# Substitutions in a nanobody against a bacterial nucleotidyltransferase domain

The target was a bacterial polymerase beta nucleotidyltransferase domain-containing protein.

Target sequence: MILRDKDKQVLTLLFSSINSPIEVIAYGSRVNNTAHEGSDLDLVIRTKNHEPISLSIYSNLVEKIRQSNIPFLVELRDWNTLPTSFHKQIEKNCTIIYSNIN

Starting nanobody, numbered sequentially along the chain: QVQLQESGGGLVQPGGSLRLSCAASGFDFEYNTMSWVRQAPGEGREWVSYITLYYGLKYYARSVKGRFTIARDNVKNTLYLLMDSLKSDDTAVYYCARTGGTNAPGLRYRHWGQGTQVTVSS

The predicted pose of the binder on its target:
Amino acid sequence: MILRDKDKQVLTLLFSSINSPIEVIAYGSRVNNTAHEGSDLDLVIRTKNHEPISLSIYSNLVEKIRQSNIPFLVELRDWNTLPTSFHKQIEKNCTIIYSNIN
Amino acid sequence: QVQLQESGGGLVQPGGSLRLSCAASGFDFEYNTMSWVRQAPGEGREWVSYITLYYGLKYYARSVKGRFTIARDNVKNTLYLLMDSLKSDDTAVYYCARTGGTNAPGLRYRHWGQGTQVTVSS
Repeated sequence: MILRDKDKQVLTLLFSSINSPIEVIAYGSRVNNTAHEGSDLDLVIRTKNHEPISLSIYSNLVEKIRQSNIPFLVELRDWNTLPTSFHKQIEKNCTIIYSNIN
Repeated sequence: QVQLQESGGGLVQPGGSLRLSCAASGFDFEYNTMSWVRQAPGEGREWVSYITLYYGLKYYARSVKGRFTIARDNVKNTLYLLMDSLKSDDTAVYYCARTGGTNAPGLRYRHWGQGTQVTVSS
């Protein structure tokens, strides 16, 4: 996966503000060897039980990502808002970049 | 093939209102963040507003906040911009754009429409 350590540190700090069990998964070009340093970063968040995150938590993360100094596009999706075909595409080639699930 | 078709621009007096529409095809509209961007004559492109995928969270540039409202209809695959209290400074070509990210606007857009002209003249 192509992701600078300093950008990963920024993202980790953003996600660590969530007190409930979550994982954040990268997929797309940065995981499948078709990316460069400026490529989009596609992320999906899911909870321990795979329920949608609360709207307040999602909107807080959106705001923090908006205010970040990450120099490329970051898209954060909620796993449970995506169709099953999208889940299958993500699972083919993905990397966990943050987890507080034991 | 991705297509974005803007409409609803025109000539309006200061203080007037317009409703812009953007018909989208060729991609999964519901699962994409969508933006409005404008370009005044002789200037660079300026981000106006975006609306996030699925939940539809709305964000605005400071220059338009409180006057403009972004909306989406995921059944009709259509993006809207409701513009109220228009000023001469709002004169520009307005573009619908497929946004590739949640973070700060202006980094990059995946696809653009052809634009619709809005002219606010005294």

Every structure and every verdict on binding here came from computational prediction, not measurement.

## Step 1: T102→P

The binder's T102, in CDR3, lay against the target's helical V62 and I65, paired backbones with strand residue V74, and hydrogen-bonded to E75 and the L76 backbone. Should the binder carry T102→P, the prediction ran, its affinity would fall. The starting design remained the incumbent.

No reliable pose emerged. Proline lacks an amide hydrogen and restricts the backbone, so it probably suited the strand pairing poorly.

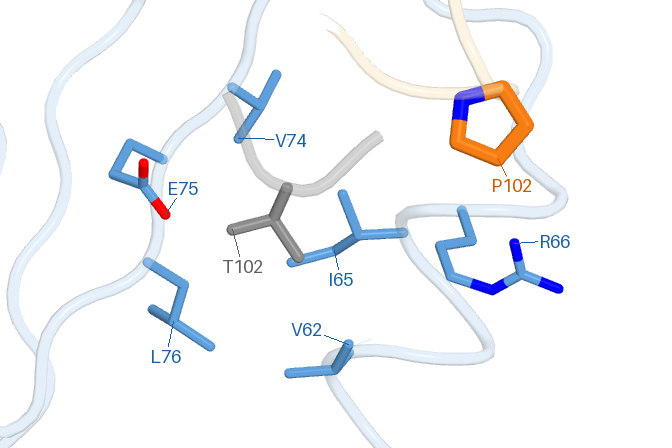
T102→P laid onto the earlier pose, with the old side chain gray, the new one orange, and target residues including V62, I65 and V74 blue. Only one of the repeated predictions is pictured each time, with dashes for its possible hydrogen bonds; the text counts only contacts that most of the models share.

## Step 2: N103→S

N103 of CDR3 touched the target's I65, L73 and V74 and hydrogen-bonded to the backbone of F72 and V74. The predicted outcome of N103→S was a loss of binding, and it was dropped.

The variant could not be placed with confidence, but serine may have been too short to reach the same backbone groups.

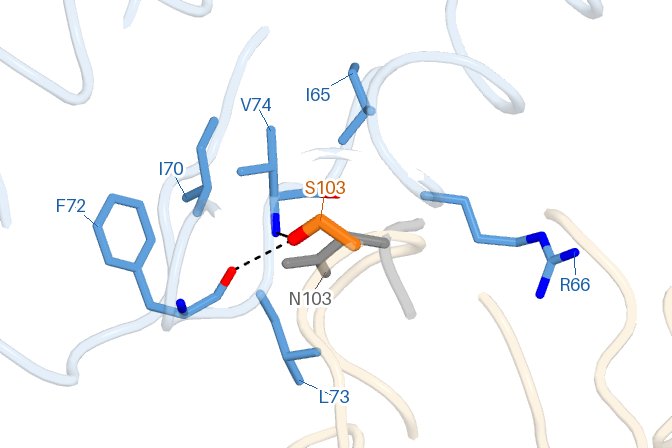
N103→S beside target I65, F72, L73 and V74.

## Step 3: L53→F

In CDR2, L53 rested against the target's R77. Introducing L53→F decreased the computed affinity, so leucine stayed.

The model gave no dependable contacts; perhaps a rigid ring fitted less easily against the target's strand.

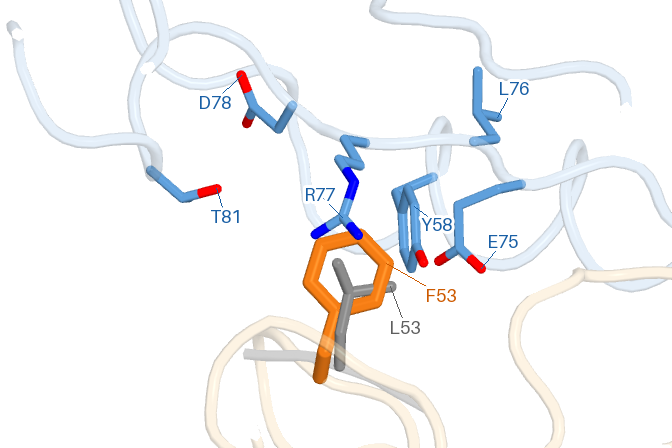
L53→F near target E75, L76 and R77.

## Step 4: A104→P

A104 of CDR3 had no consistent contact with the target. With A104→P, affinity was expected to fall, and the incumbent stood.

There was no trustworthy pose to explain this, though proline may have constrained this version of the loop unfavorably.

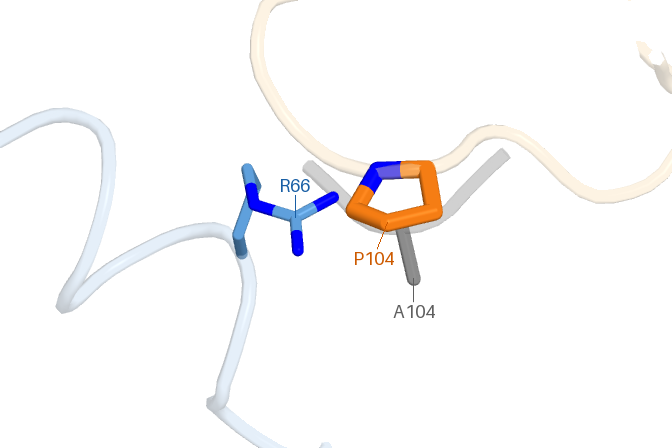
A104→P with target R66.

## Step 5: T102→I

The binder's T102 combined nonpolar contact at target V62 and I65 with hydrogen bonds to V74, E75 and L76. The outcome of T102→I was a large gain in predicted binding, and the variant became the incumbent.

Isoleucine kept the helix contacts and the V74 backbone pairing but gave up the bonds to E75 and L76. It is branched like threonine, and its larger, wholly nonpolar side chain probably suited the hydrophobic patch better. CDR1 also engaged further: Y31 reached target F86, N32 hydrogen-bonded to R77, and the T33 backbone bonded to E75. Meanwhile, binder Y50 left target R66, and binder Y55 left D78 and T81.

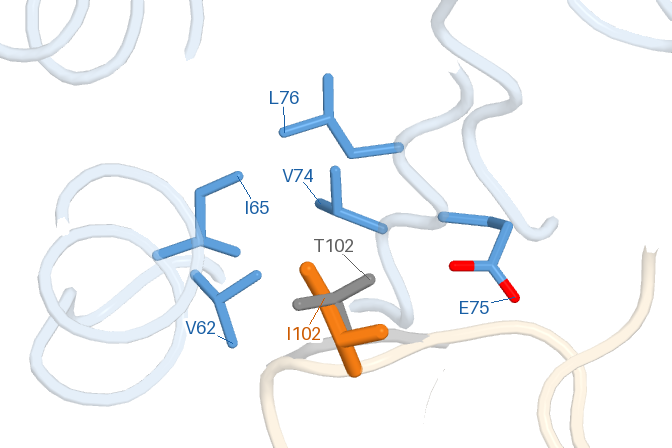
T102→I among target V62, I65, V74, E75 and L76.

## Step 6: Y54→L

Y54 of CDR2 leaned only on the target's T81. Introducing Y54→L increased the modelled affinity, and it was carried forward with I102.

Leucine touched target Y58 and D78 as well as T81, suggesting that the smaller side chain settled between them more readily than the ring had.

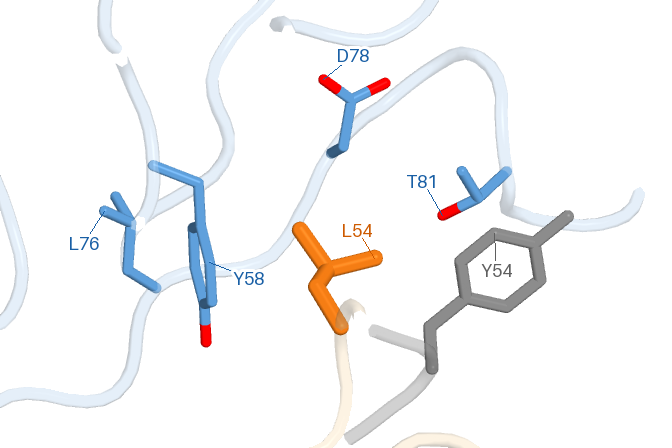
Y54→L beside target Y58, D78 and T81.

## Step 7: I102→K

The incumbent's I102 covered target V62 and I65 while pairing with the V74 backbone. Were the binder to carry I102→K, its predicted affinity would fall steeply, so isoleucine was retained.

No convincing complex resulted. Putting a charge against that hydrophobic patch was the likely cost.

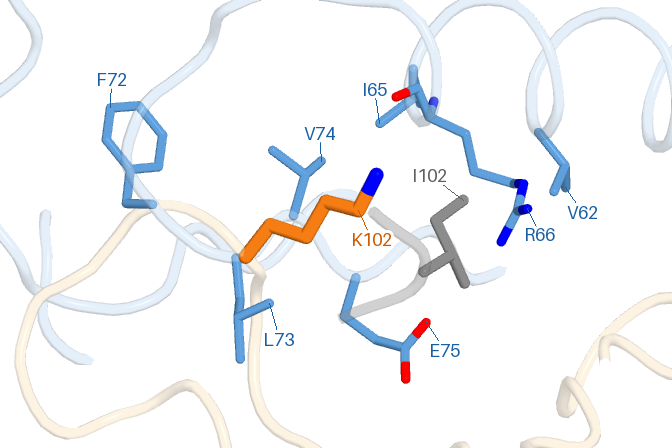
I102→K laid onto the earlier pose, near target V62, I65 and V74.

## Step 8: L57→I

L57 of CDR2 lay along the target helix at Y58, S59 and V62. The computed outcome of L57→I was no real change in binding, and the incumbent kept leucine.

Isoleucine traded target V62 for target L55, while binder L53 lost contact with E75. The helix surface apparently accepted either aliphatic shape.

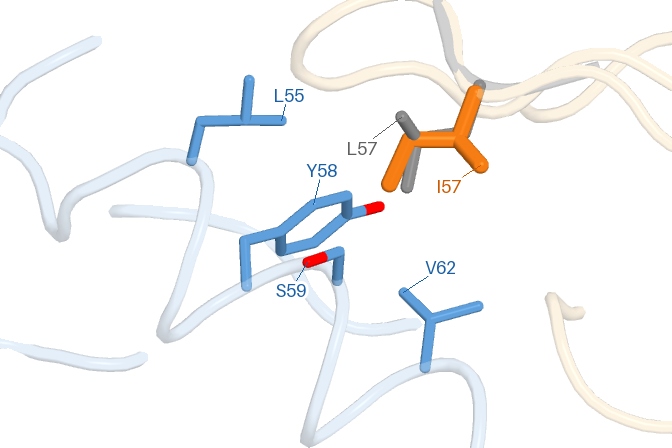
L57→I against target L55, Y58, S59 and V62.

## Step 9: N32→S

In CDR1, N32 hydrogen-bonded to the target's R77. Introducing N32→S sharply decreased predicted affinity, and the substitution was discarded.

Serine only grazed target E75. Binder T33 also lost its backbone bond to E75, and I102 slipped off target I65, so the small side chain may have unsettled the neighboring loops.

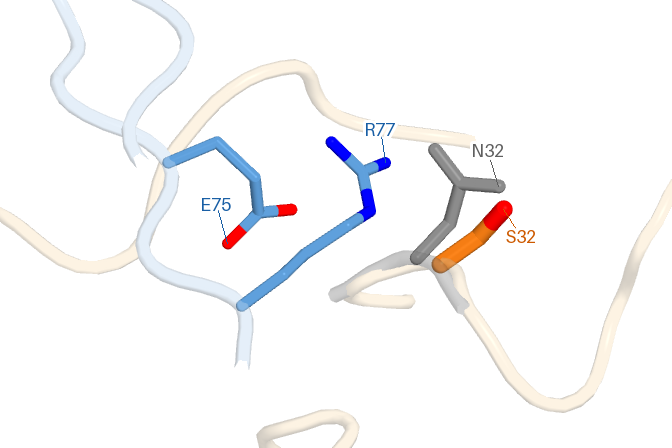
N32→S with target E75 and R77.

## Step 10: N103→Y

The binder's N103 sat by target I65 and L73, bonded to the F72 and V74 backbone. With N103→Y, affinity was predicted to drop a long way, and asparagine stayed.

The pose was uncertain. Since serine had also fared worse, the site probably favored asparagine's particular length and hydrogen-bonding pattern.

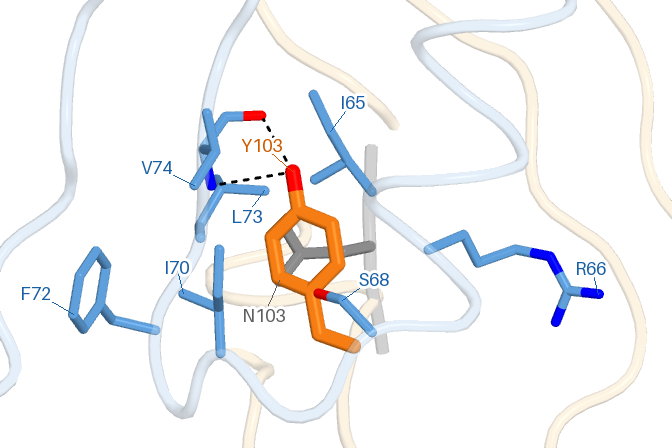
N103→Y near target I65, F72, L73 and V74.

## Step 11: Y55→T

By now Y55 of CDR2 hydrogen-bonded to the backbone of target I53 and L55 and lay against S54, L55 and Y58. The outcome of Y55→T was a large loss of modelled binding, leaving the incumbent in place.

No pose was well supported, but threonine presumably offered neither the reach nor the broad face of tyrosine.

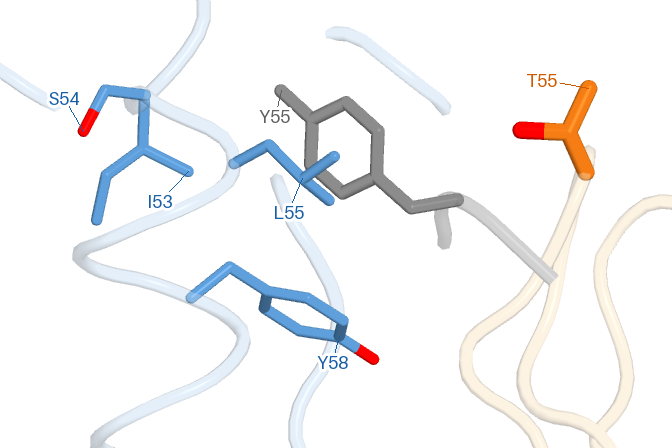
Y55→T beside target I53, S54, L55 and Y58.

## Step 12: N32→Y and A104→P

Binder N32 hydrogen-bonded to target R77, while binder A104 just brushed L73. Introducing N32→Y and A104→P together increased predicted affinity, and both entered the incumbent.

Y32 only skimmed target E75 and R77, P104 met R66 on the target helix, and binder Y109 gained contact with L73. The bond from N32 to R77 was evidently dispensable here. Proline may have steadied CDR3, but it had hurt on its own in the starting design, and neither substitution could be credited separately.

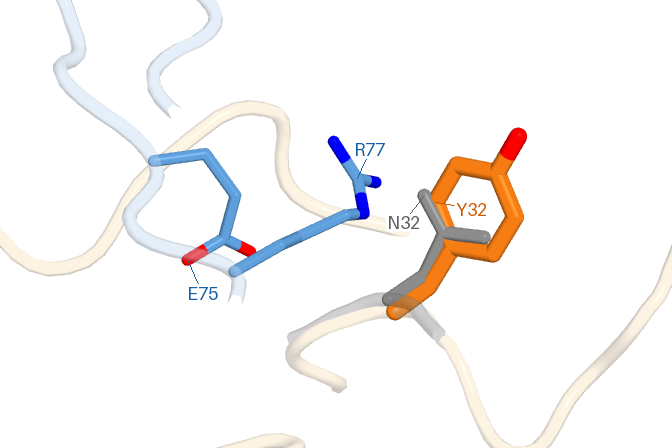
N32→Y with target E75 and R77.

## Step 13: G101→F and R108→W

In CDR3, G101 lightly touched target L73, V74 and E75, and R108 hydrogen-bonded to the target's P71 backbone. Should the binder carry G101→F and R108→W, its computed affinity would fall sharply. Neither was kept.

F101 contacted target V62, I65 and L76 and took over the V74 pairing. Binder I102 shifted from V62 to L73, and N103 lost I65. W108 scarcely reached target L73 and lacked the P71 bond. The displaced loop, the missing bond or both could have been responsible.

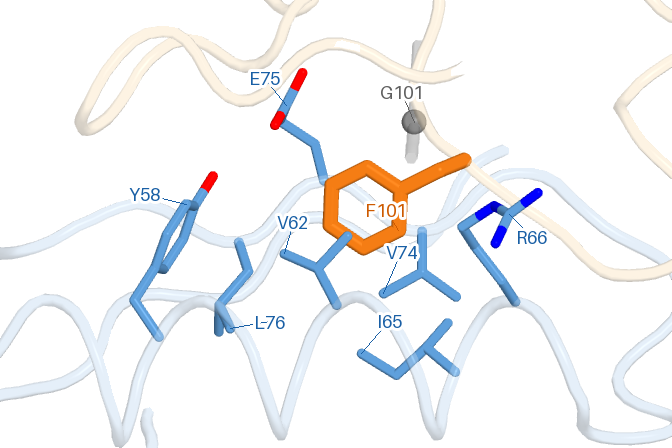
G101→F among target V62, I65, V74 and L76.

## Step 14: Y55→L

The binder's Y55 bonded to the backbone of target I53 and L55 and contacted S54, L55 and Y58. The predicted outcome of Y55→L was a severe loss of binding, so tyrosine remained.

Leucine still touched target L55 and Y58 but made no hydrogen bonds. Binder L54 lost Y58, although L57 gained V62. Taken with the threonine result, this suggested that the site needed a hydroxyl held at tyrosine's reach.

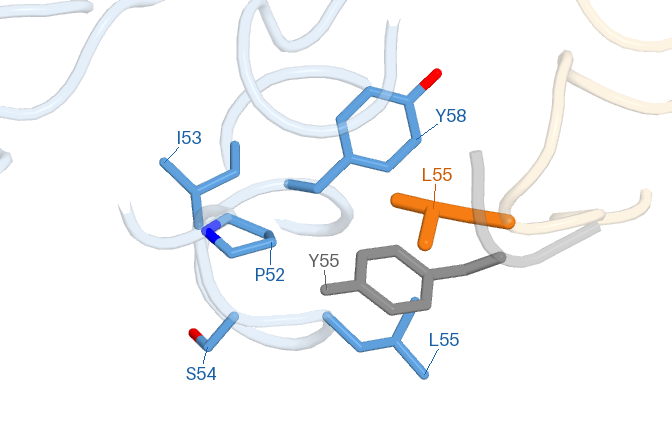
Y55→L near target I53, S54, L55 and Y58.

## Step 15: T33→N

T33 of CDR1 held the target's E75 through both backbone and side-chain hydrogen bonds. Introducing T33→N greatly decreased the expected affinity, and the incumbent was unchanged.

Asparagine bonded to E75, but the backbone bond disappeared. Binder Y31 lost target F86 and L53 lost E75 and R77, while P105 picked up L73. The longer side chain may have pushed CDR1 and CDR2 away from the strand.

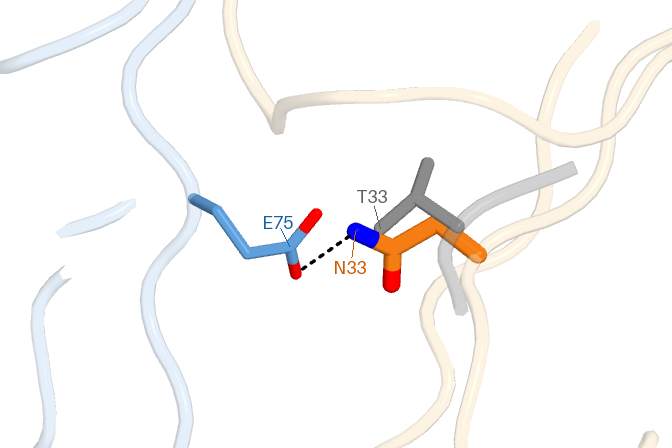
T33→N with target E75.

## Step 16: L54→E

The binder's L54 nestled against target Y58 and T81. With L54→E, affinity was predicted to fall, and leucine was kept.

Glutamate preserved those contacts and added hydrogen bonds to target T81 and the D78 backbone. It also brought its negative charge close to that of D78, and repulsion probably outweighed the new bonds.

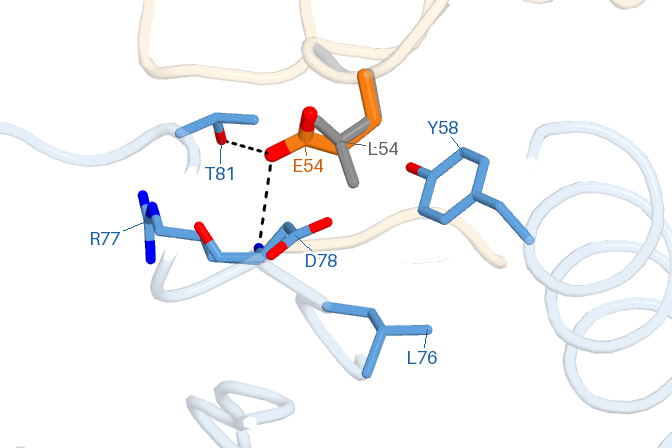
L54→E beside target Y58, D78 and T81.

## Step 17: T33→S and L54→Y

Binder T33 hydrogen-bonded to target E75, and binder L54 touched Y58 and T81. The outcome of T33→S with L54→Y was a large loss of computed binding, and the pair was set aside.

Serine preserved the E75 bonds, whereas tyrosine reached only T81. Binder L53 lost target E75, and L57 gained V62. Reversing the helpful Y54→L probably contributed, though losing threonine's methyl group may have mattered too.

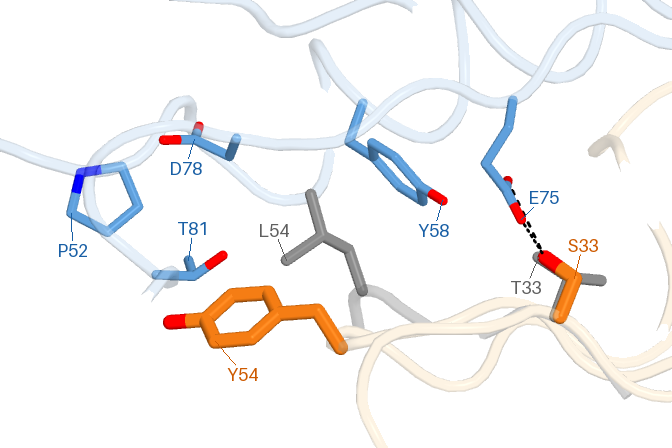
L54→Y and T33→S near target Y58, E75, D78 and T81.

## The design with N32→Y, Y54→L, T102→I and A104→P

The incumbent from step 12 was the best overall, with a confidently modelled interface and far better predicted binding than the start.

Final nanobody: QVQLQESGGGLVQPGGSLRLSCAASGFDFEYYTMSWVRQAPGEGREWVSYITLLYGLKYYARSVKGRFTIARDNVKNTLYLLMDSLKSDDTAVYYCARTGGINPPGLRYRHWGQGTQVTVSS

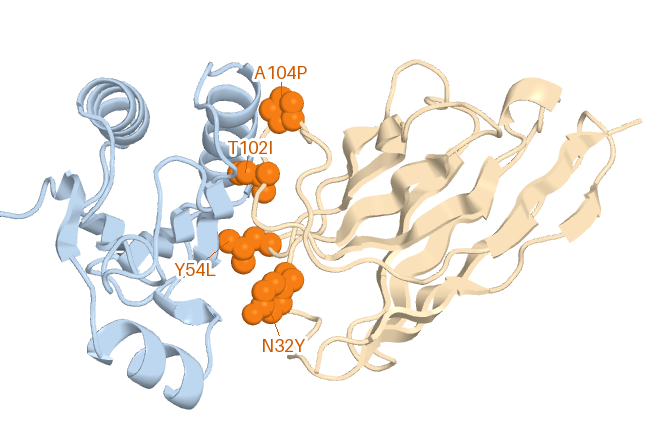
The whole final complex, with the target pale blue, the binder pale orange, and side chains that differ from the start as orange spheres.

## What the target wanted

The predictions favored a binder that hydrogen-bonded along the target's F72 to R77 stretch while covering the neighboring helix. In CDR3, that meant a branched, nonpolar I102 against target V62 and I65, with N103 bonding to the target backbone. In CDR1, T33 held target E75, and Y31, never varied, bonded to R77 and covered L82, P83 and F86. Binder Y32 and P104 were supported only as a pair.

In CDR2, the predictions favored leucines at 53 and 54 and a tyrosine at 55 reaching the backbone of target I53 and L55. Binder position 57 accepted leucine or isoleucine.

On the binder, they disfavored proline or lysine at 102, an acid at 54 beside target D78, phenylalanine at 53, tyrosine at 54, serine at 32, asparagine at 33, paired aromatics at 101 and 108, and every replacement tried for Y55 or N103. At positions 54 and 102, a well-fitting nonpolar side chain gave better predicted binding than a polar one with additional hydrogen bonds.